User: The target is the thiol:disulfide interchange protein DsbD N-terminal domain-containing protein from an Acidobacteriota bacterium.

Target sequence: MRPFAAALIVLAPAAAMAISDHFAVSAAYVPPAKPRAAASVAVTFIANDPDVKINQEPAPRLKLDPEQSVLVDRQAPPAPLKGDSAGEPKYLDPSLPVAFPVALNPKAPKGEQPVKGTVTYFYCSKREGWCKKGSSEVAFTVAVP

Starting minibinder: NKKFRKKLKKILIKILDKLVKSGVSNEIIYRIMRIIRRILRKRGLISVFQEVSVHLLNNYPGLDMDGMVKDDQ

Advisor: All structures and effects on binding here are computed predictions, not measurements.

User: Does S to L at position 47 of the binder favour binding or disfavour it?

Advisor: It is predicted to disfavour it. S47, in the binder's helix 3, only grazes the target's loop residues E88 and P89. With leucine, the binder cannot be placed reliably, so there are no new contacts to inspect. A greasy side chain may be unwelcome beside the charged E88. The starting design remains the template, the best design so far.

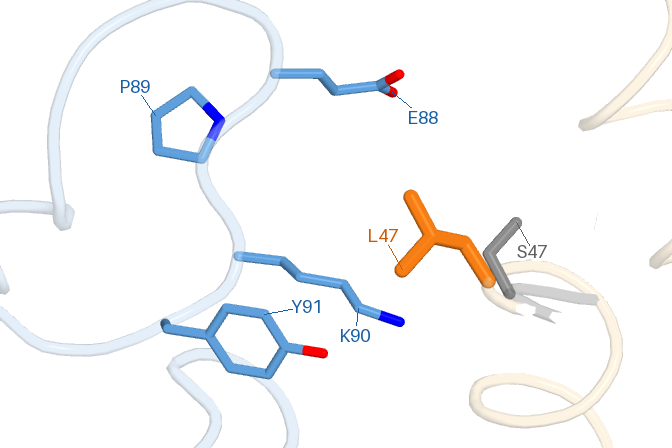
S to L at position 47 near target E88 and P89, with the old side chain gray, the new one orange and target residues blue. Each close-up shows one of several predicted models, with close polar atoms joined by dashes; the discussion ignores those that don't recur across predictions.

User: Take Q to N at position 50, L to F at 57, D to L at 66 and V to M at 69. Is that variant a stronger binder than the template, or a weaker one?

Advisor: A weaker one, by prediction. In the template, Q50 lies against target C124, G129 and C131 and hydrogen-bonds to the backbone of S125. Binder L57 meets target F122, V69 meets W130, and D66 brushes K132. The variant has no dependable pose, and no single mutation can be blamed.

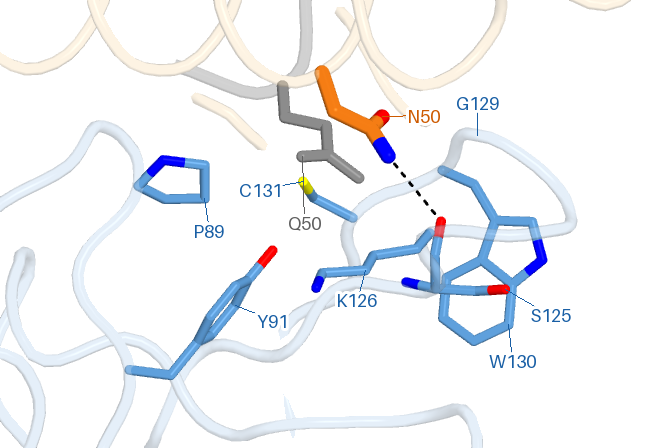
Q to N at position 50, with target S125, G129 and C131.

User: Compare V to I at position 54 with the template: which binds more tightly?

Advisor: The template is expected to. V54, in helix 3, nestles against target P58, F122 and C131. Isoleucine adds just a methylene group, yet the binder's placement becomes uncertain, which suggests there is little spare room here.

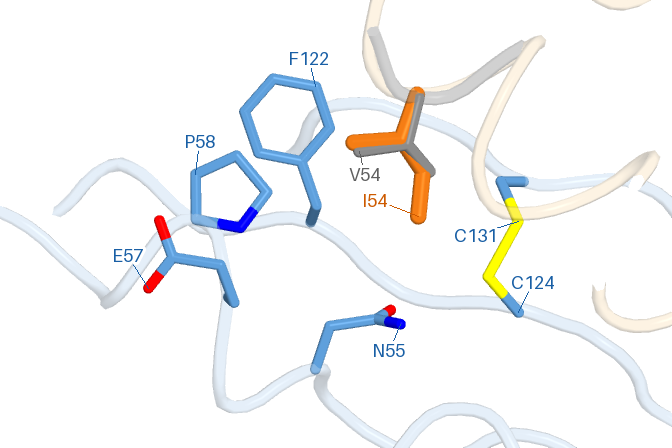
V to I at position 54, with target P58, F122 and C131.

User: So if I introduce D to Q at position 66, does binding go down?

Advisor: Yes, predicted binding drops. D66, in helix 4, sits just within reach of target K132, and the glutamine variant has no trustworthy pose. Losing a negative charge near that lysine may matter, though so faint a contact is thin evidence.

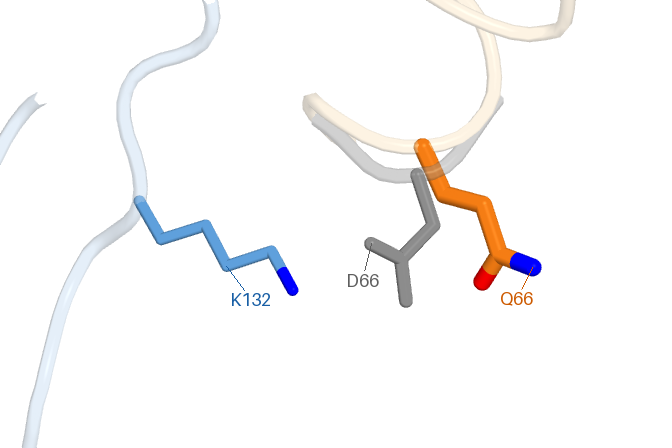
D to Q at position 66, with target K132.

User: Does S to M at position 47 raise, lower or preserve binding?

Advisor: It lowers it in the model. Serine's light touch on target E88 and P89 gives way to an uncertain binding arrangement. Methionine is more flexible than leucine but also loses, hinting again that hydrophobic bulk suits this spot poorly.

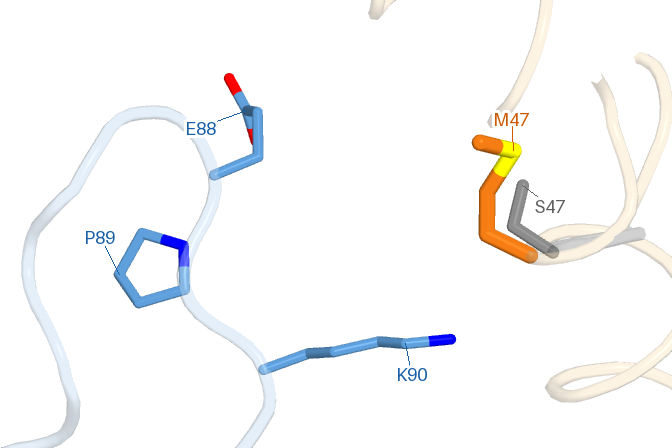
S to M at position 47, with target E88, P89 and K90.

User: Does L to Y at position 57 favour binding or disfavour it?

Advisor: Neither, the prediction suggests. Tyrosine in helix 3 rests on target F122 as leucine does, while binder M65 loses contact with target C131. The aromatic ring appears to be tolerated without adding anything, so the template keeps leucine.

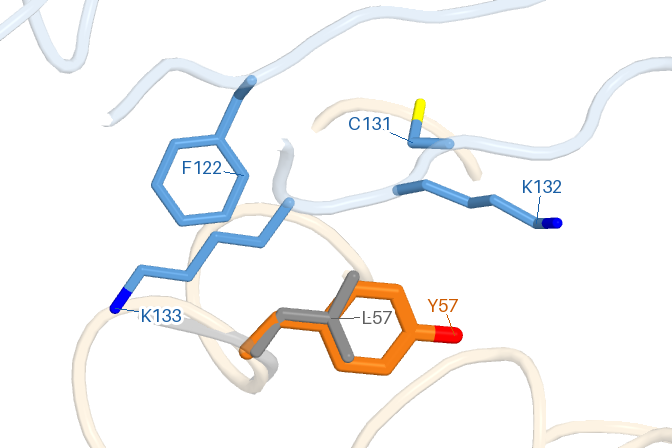
L to Y at position 57, with target F122, C131 and K132.

User: Which better describes the variant with F to W at position 49: stronger than the template, or weaker?

Advisor: Neither; it is predicted to bind about equally. F49, in helix 3, skims target G129. The larger tryptophan also reaches W130, but only marginally, which probably buries too little surface to help. F49 stays.

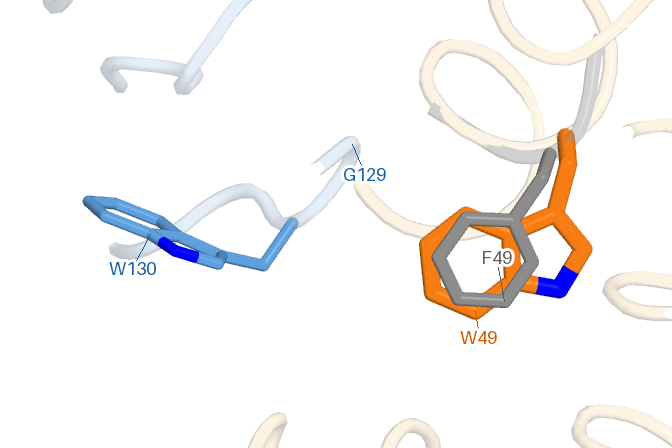
F to W at position 49, with target G129 and W130.

User: Between the template and the variant with V to A at position 69, which binds more tightly?

Advisor: The variant, according to the prediction. V69, in helix 4, leans on target W130. Alanine keeps that contact and also meets target K132, although binder M65 loses target C131. A smaller side chain may let the helix settle closer to this target strand. The A69 variant becomes the template.

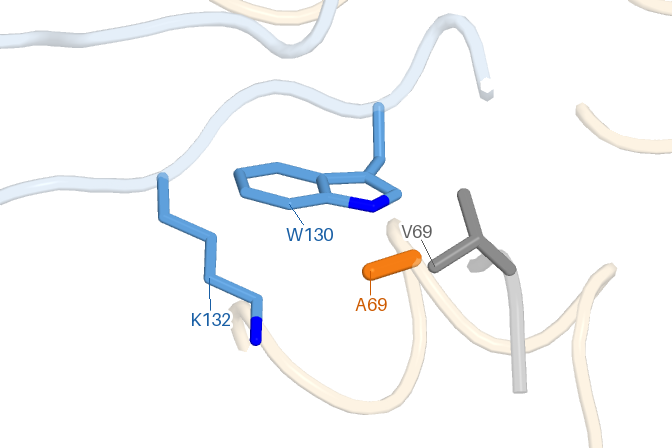
V to A at position 69, with target W130 and K132.

User: If I now introduce N to Y at position 58, does binding go down?

Advisor: Yes, it is computed to drop. Binder N58, in helix 3, sits against the target's P58 and F122, and tyrosine touches the same residues. The contacts do not explain the loss, and asparagine stays.

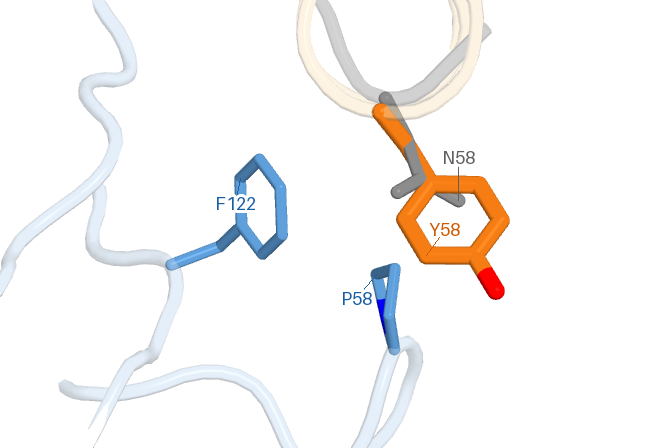
N to Y at binder position 58, with target P58 and F122.

User: Indicate whether this set raises, lowers or preserves binding: K to L at position 2, S to Y at 47, Q to V at 50 and L to A at 57.

Advisor: It lowers predicted binding sharply. In the current template, S47 hydrogen-bonds to the backbone of target E88, Q50 to target Y91 and the S125 backbone, and L57 covers target F122 and K132. K2, in helix 1, has no lasting contact. The variant cannot be positioned with confidence. Valine cannot make glutamine's side-chain hydrogen bonds, and alanine offers less surface than leucine, but the effects cannot be separated.

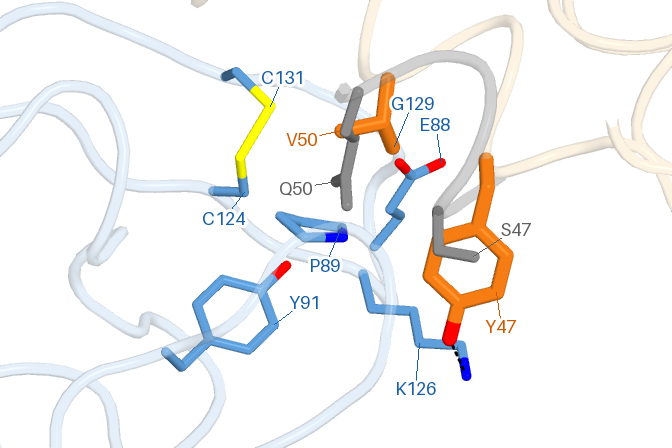
Q to V at position 50 and S to Y at 47, with target E88, Y91, C124 and C131.

User: Does Q to L at position 50 favour binding or disfavour it?

Advisor: It favours it strongly in the prediction. Leucine gives up the hydrogen bonds to target Y91 and S125, keeps the packing against C124, G129 and C131, and adds K126 and W130. Elsewhere, binder R37 gains a hydrogen bond to the target's G129 backbone, I46 reaches target K126 and L57 reaches target C131, while F49 leaves G129.

The patch around the target's cysteines seems to reward a well-fitting nonpolar side chain over an amide, which must shed water to be buried. L50 joins A69 in the template.

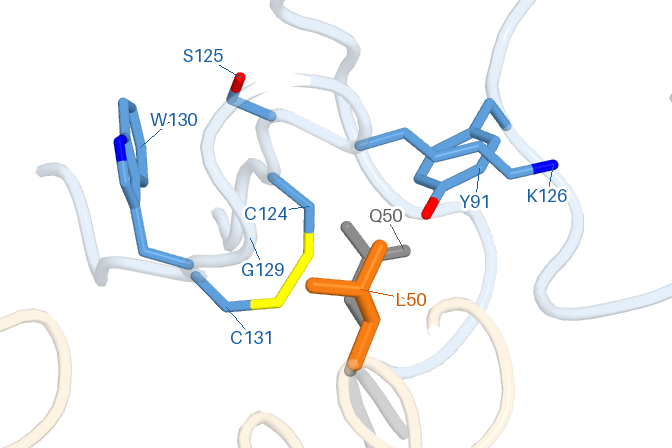
Q to L at position 50, with target Y91, C124, K126, W130 and C131.

User: Is the variant with R to K at position 37 a stronger binder than this template, or a weaker one?

Advisor: Neither; modelled binding is about the same. R37, in helix 2, touches target G129 and hydrogen-bonds to its backbone. Lysine does likewise and also bonds to the E128 backbone, while the salt bridge between binder D66 and target K132 disappears. Either basic residue seems able to serve these backbone carbonyls. R37 is kept.

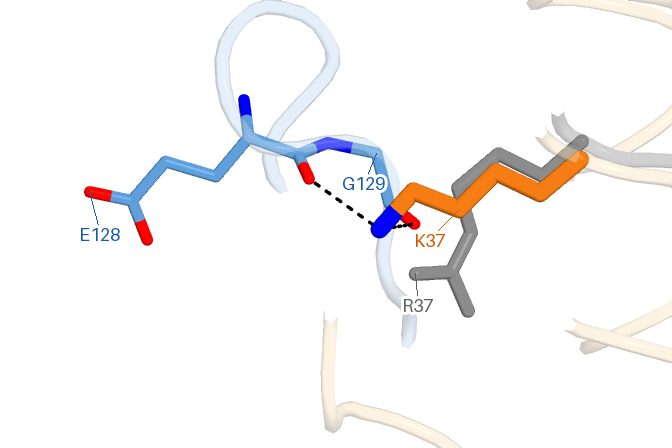
R to K at position 37, with target E128 and G129.

User: Compare S to D at position 47 with the template: which binds more tightly?

Advisor: Neither; they look equivalent in the prediction. S47 has no persistent contact in this template, whereas aspartate rests on target P89 and forms a salt bridge with K126. However, binder M65 loses target K133, and A69 loses W130. Those losses may offset the gain, or the salt bridge may simply be worth little. The template is unchanged.

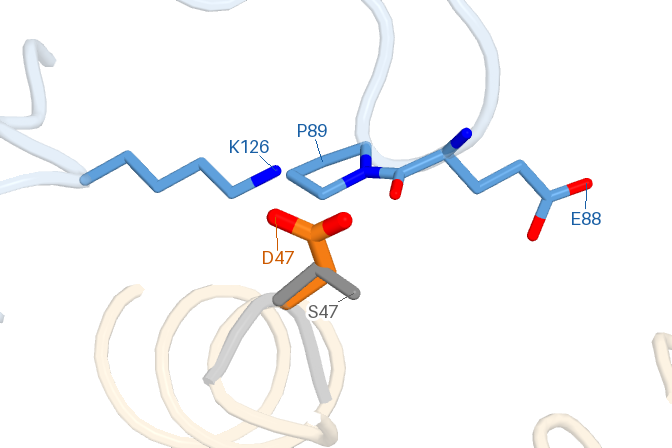
S to D at position 47, with target E88, P89 and K126.

User: So if I introduce Y to F at position 30, S to H at 47, L to M at 50 and E to A at 51, does binding go down?

Advisor: Yes, predicted binding drops steeply. H47 gains contact with target E88 and a hydrogen bond to K126. M50 keeps target C124, K126 and C131 and adds S125, but lacks leucine's contacts with G129 and W130. Position 30, in helix 2, stays off the interface, and A51 grazes target G87 and P89 where E51 has no stable partner.

Binder R5 also bonds to the target's A86 backbone, while V54 loses target F122 and M65 loses K132 and K133. The binder may be shifting away from the target's strands, though no one mutation can be singled out. None is kept.

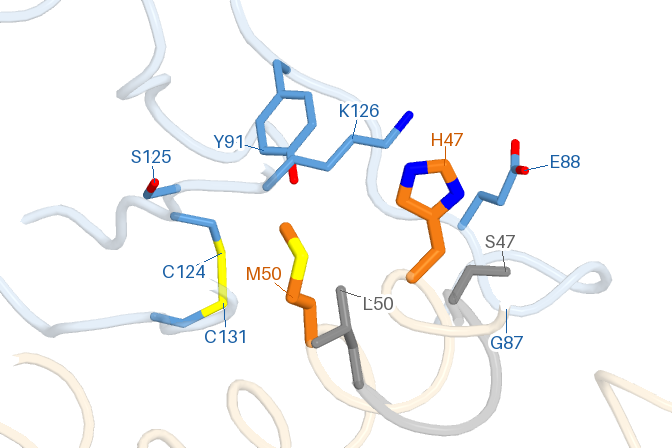
L to M at position 50 and S to H at 47, with target E88, C124, K126 and C131.

User: Does combining Y to V at position 30, S to D at 47, S to H at 53 and M to L at 65 raise, lower or preserve binding?

Advisor: It is predicted to raise it. S53, in helix 3, touches only target C131, whereas histidine also lies against W130 and hydrogen-bonds to the C131 backbone. D47 again meets target P89 and pairs with K126. Position 30 remains out of contact, and the loop residue L65 gives up methionine's hold on target K132 and K133. Binder R41 gains a bond to the target's R127 backbone, while I46 loses target G129 and D66 its salt bridge with K132.

Since D47 alone changes little, H53 gripping the strand is a plausible contributor, but no variant isolates it. All four mutations enter the template.

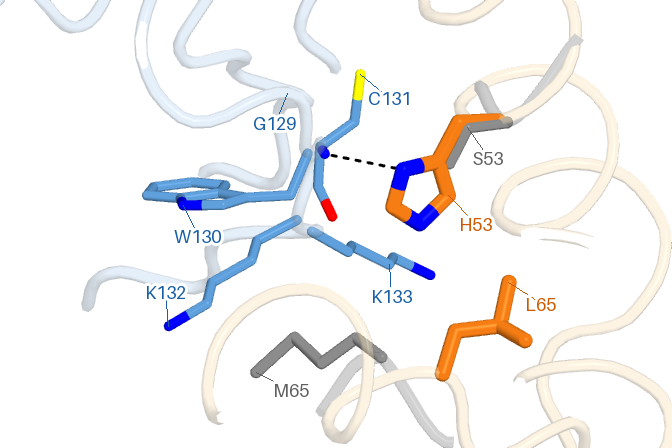
S to H at position 53 and M to L at 65, with target W130, C131, K132 and K133.

User: Do H to W at position 53, V to A at 54, N to E at 58 and L to V at 63 together favour binding or disfavour it?

Advisor: They are expected to disfavour it, so the template stands. W53 and E58 keep their predecessors' contacts, and loop position 63 stays clear of the target. A54, however, only brushes target N55, P58 and C131, where valine sits firmly on F122 and C131. Binder R37 and R41 lose their bonds to the target's E128 backbone, R41 gains one to the K126 backbone, and E51 is no longer near the like-charged target E88. Thinner packing at 54 could explain the loss, but the other mutations may share in it.

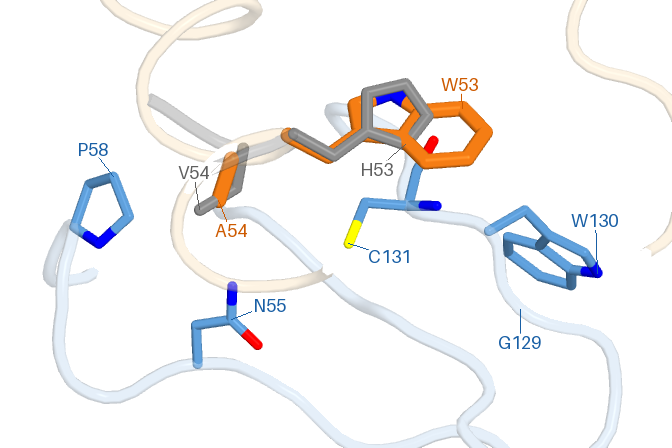
H to W at position 53 and V to A at 54, with the old binder laid onto the new pose beside target N55, P58, W130 and C131.

User: Which design is best overall?

Advisor: The current template, which has a confidently modelled interface and is predicted to bind far better than the start. It carries Y to V at position 30, S to D at 47, Q to L at 50, S to H at 53, M to L at 65 and V to A at 69.

Final sequence: NKKFRKKLKKILIKILDKLVKSGVSNEIIVRIMRIIRRILRKRGLIDVFLEVHVHLLNNYPGLDLDGMAKDDQ

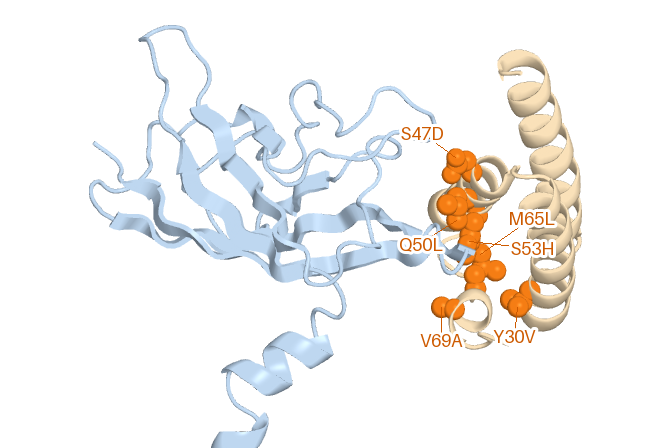
The final complex, with the target pale blue, the binder pale orange and side chains that differ from the start as orange spheres.

User: What does this target want from a binder?

Advisor: The predictions favour closely fitted nonpolar side chains from helix 3 on the target's F122, C124, W130 and C131. Leucine at binder position 50 gives the clearest gain, alongside valine at 54 and leucine at 57, where tyrosine is tolerated. Near target W130, they prefer alanine to valine at 69.

Around that core, the favoured design bonds to the target's backbone. Binder R37 and R41 engage the stretch from R127 to G129, with lysine an acceptable substitute at 37, and H53 engages C131, though its benefit appears only in combination. Position 47 takes serine or aspartate.

The predictions argue against leucine or methionine at 47, isoleucine at 54, tyrosine at 58 and, in the starting design, glutamine at 66. Asparagine, valine and methionine at 50 and alanine at 54 appear only in losing combinations, so the case against them is less certain.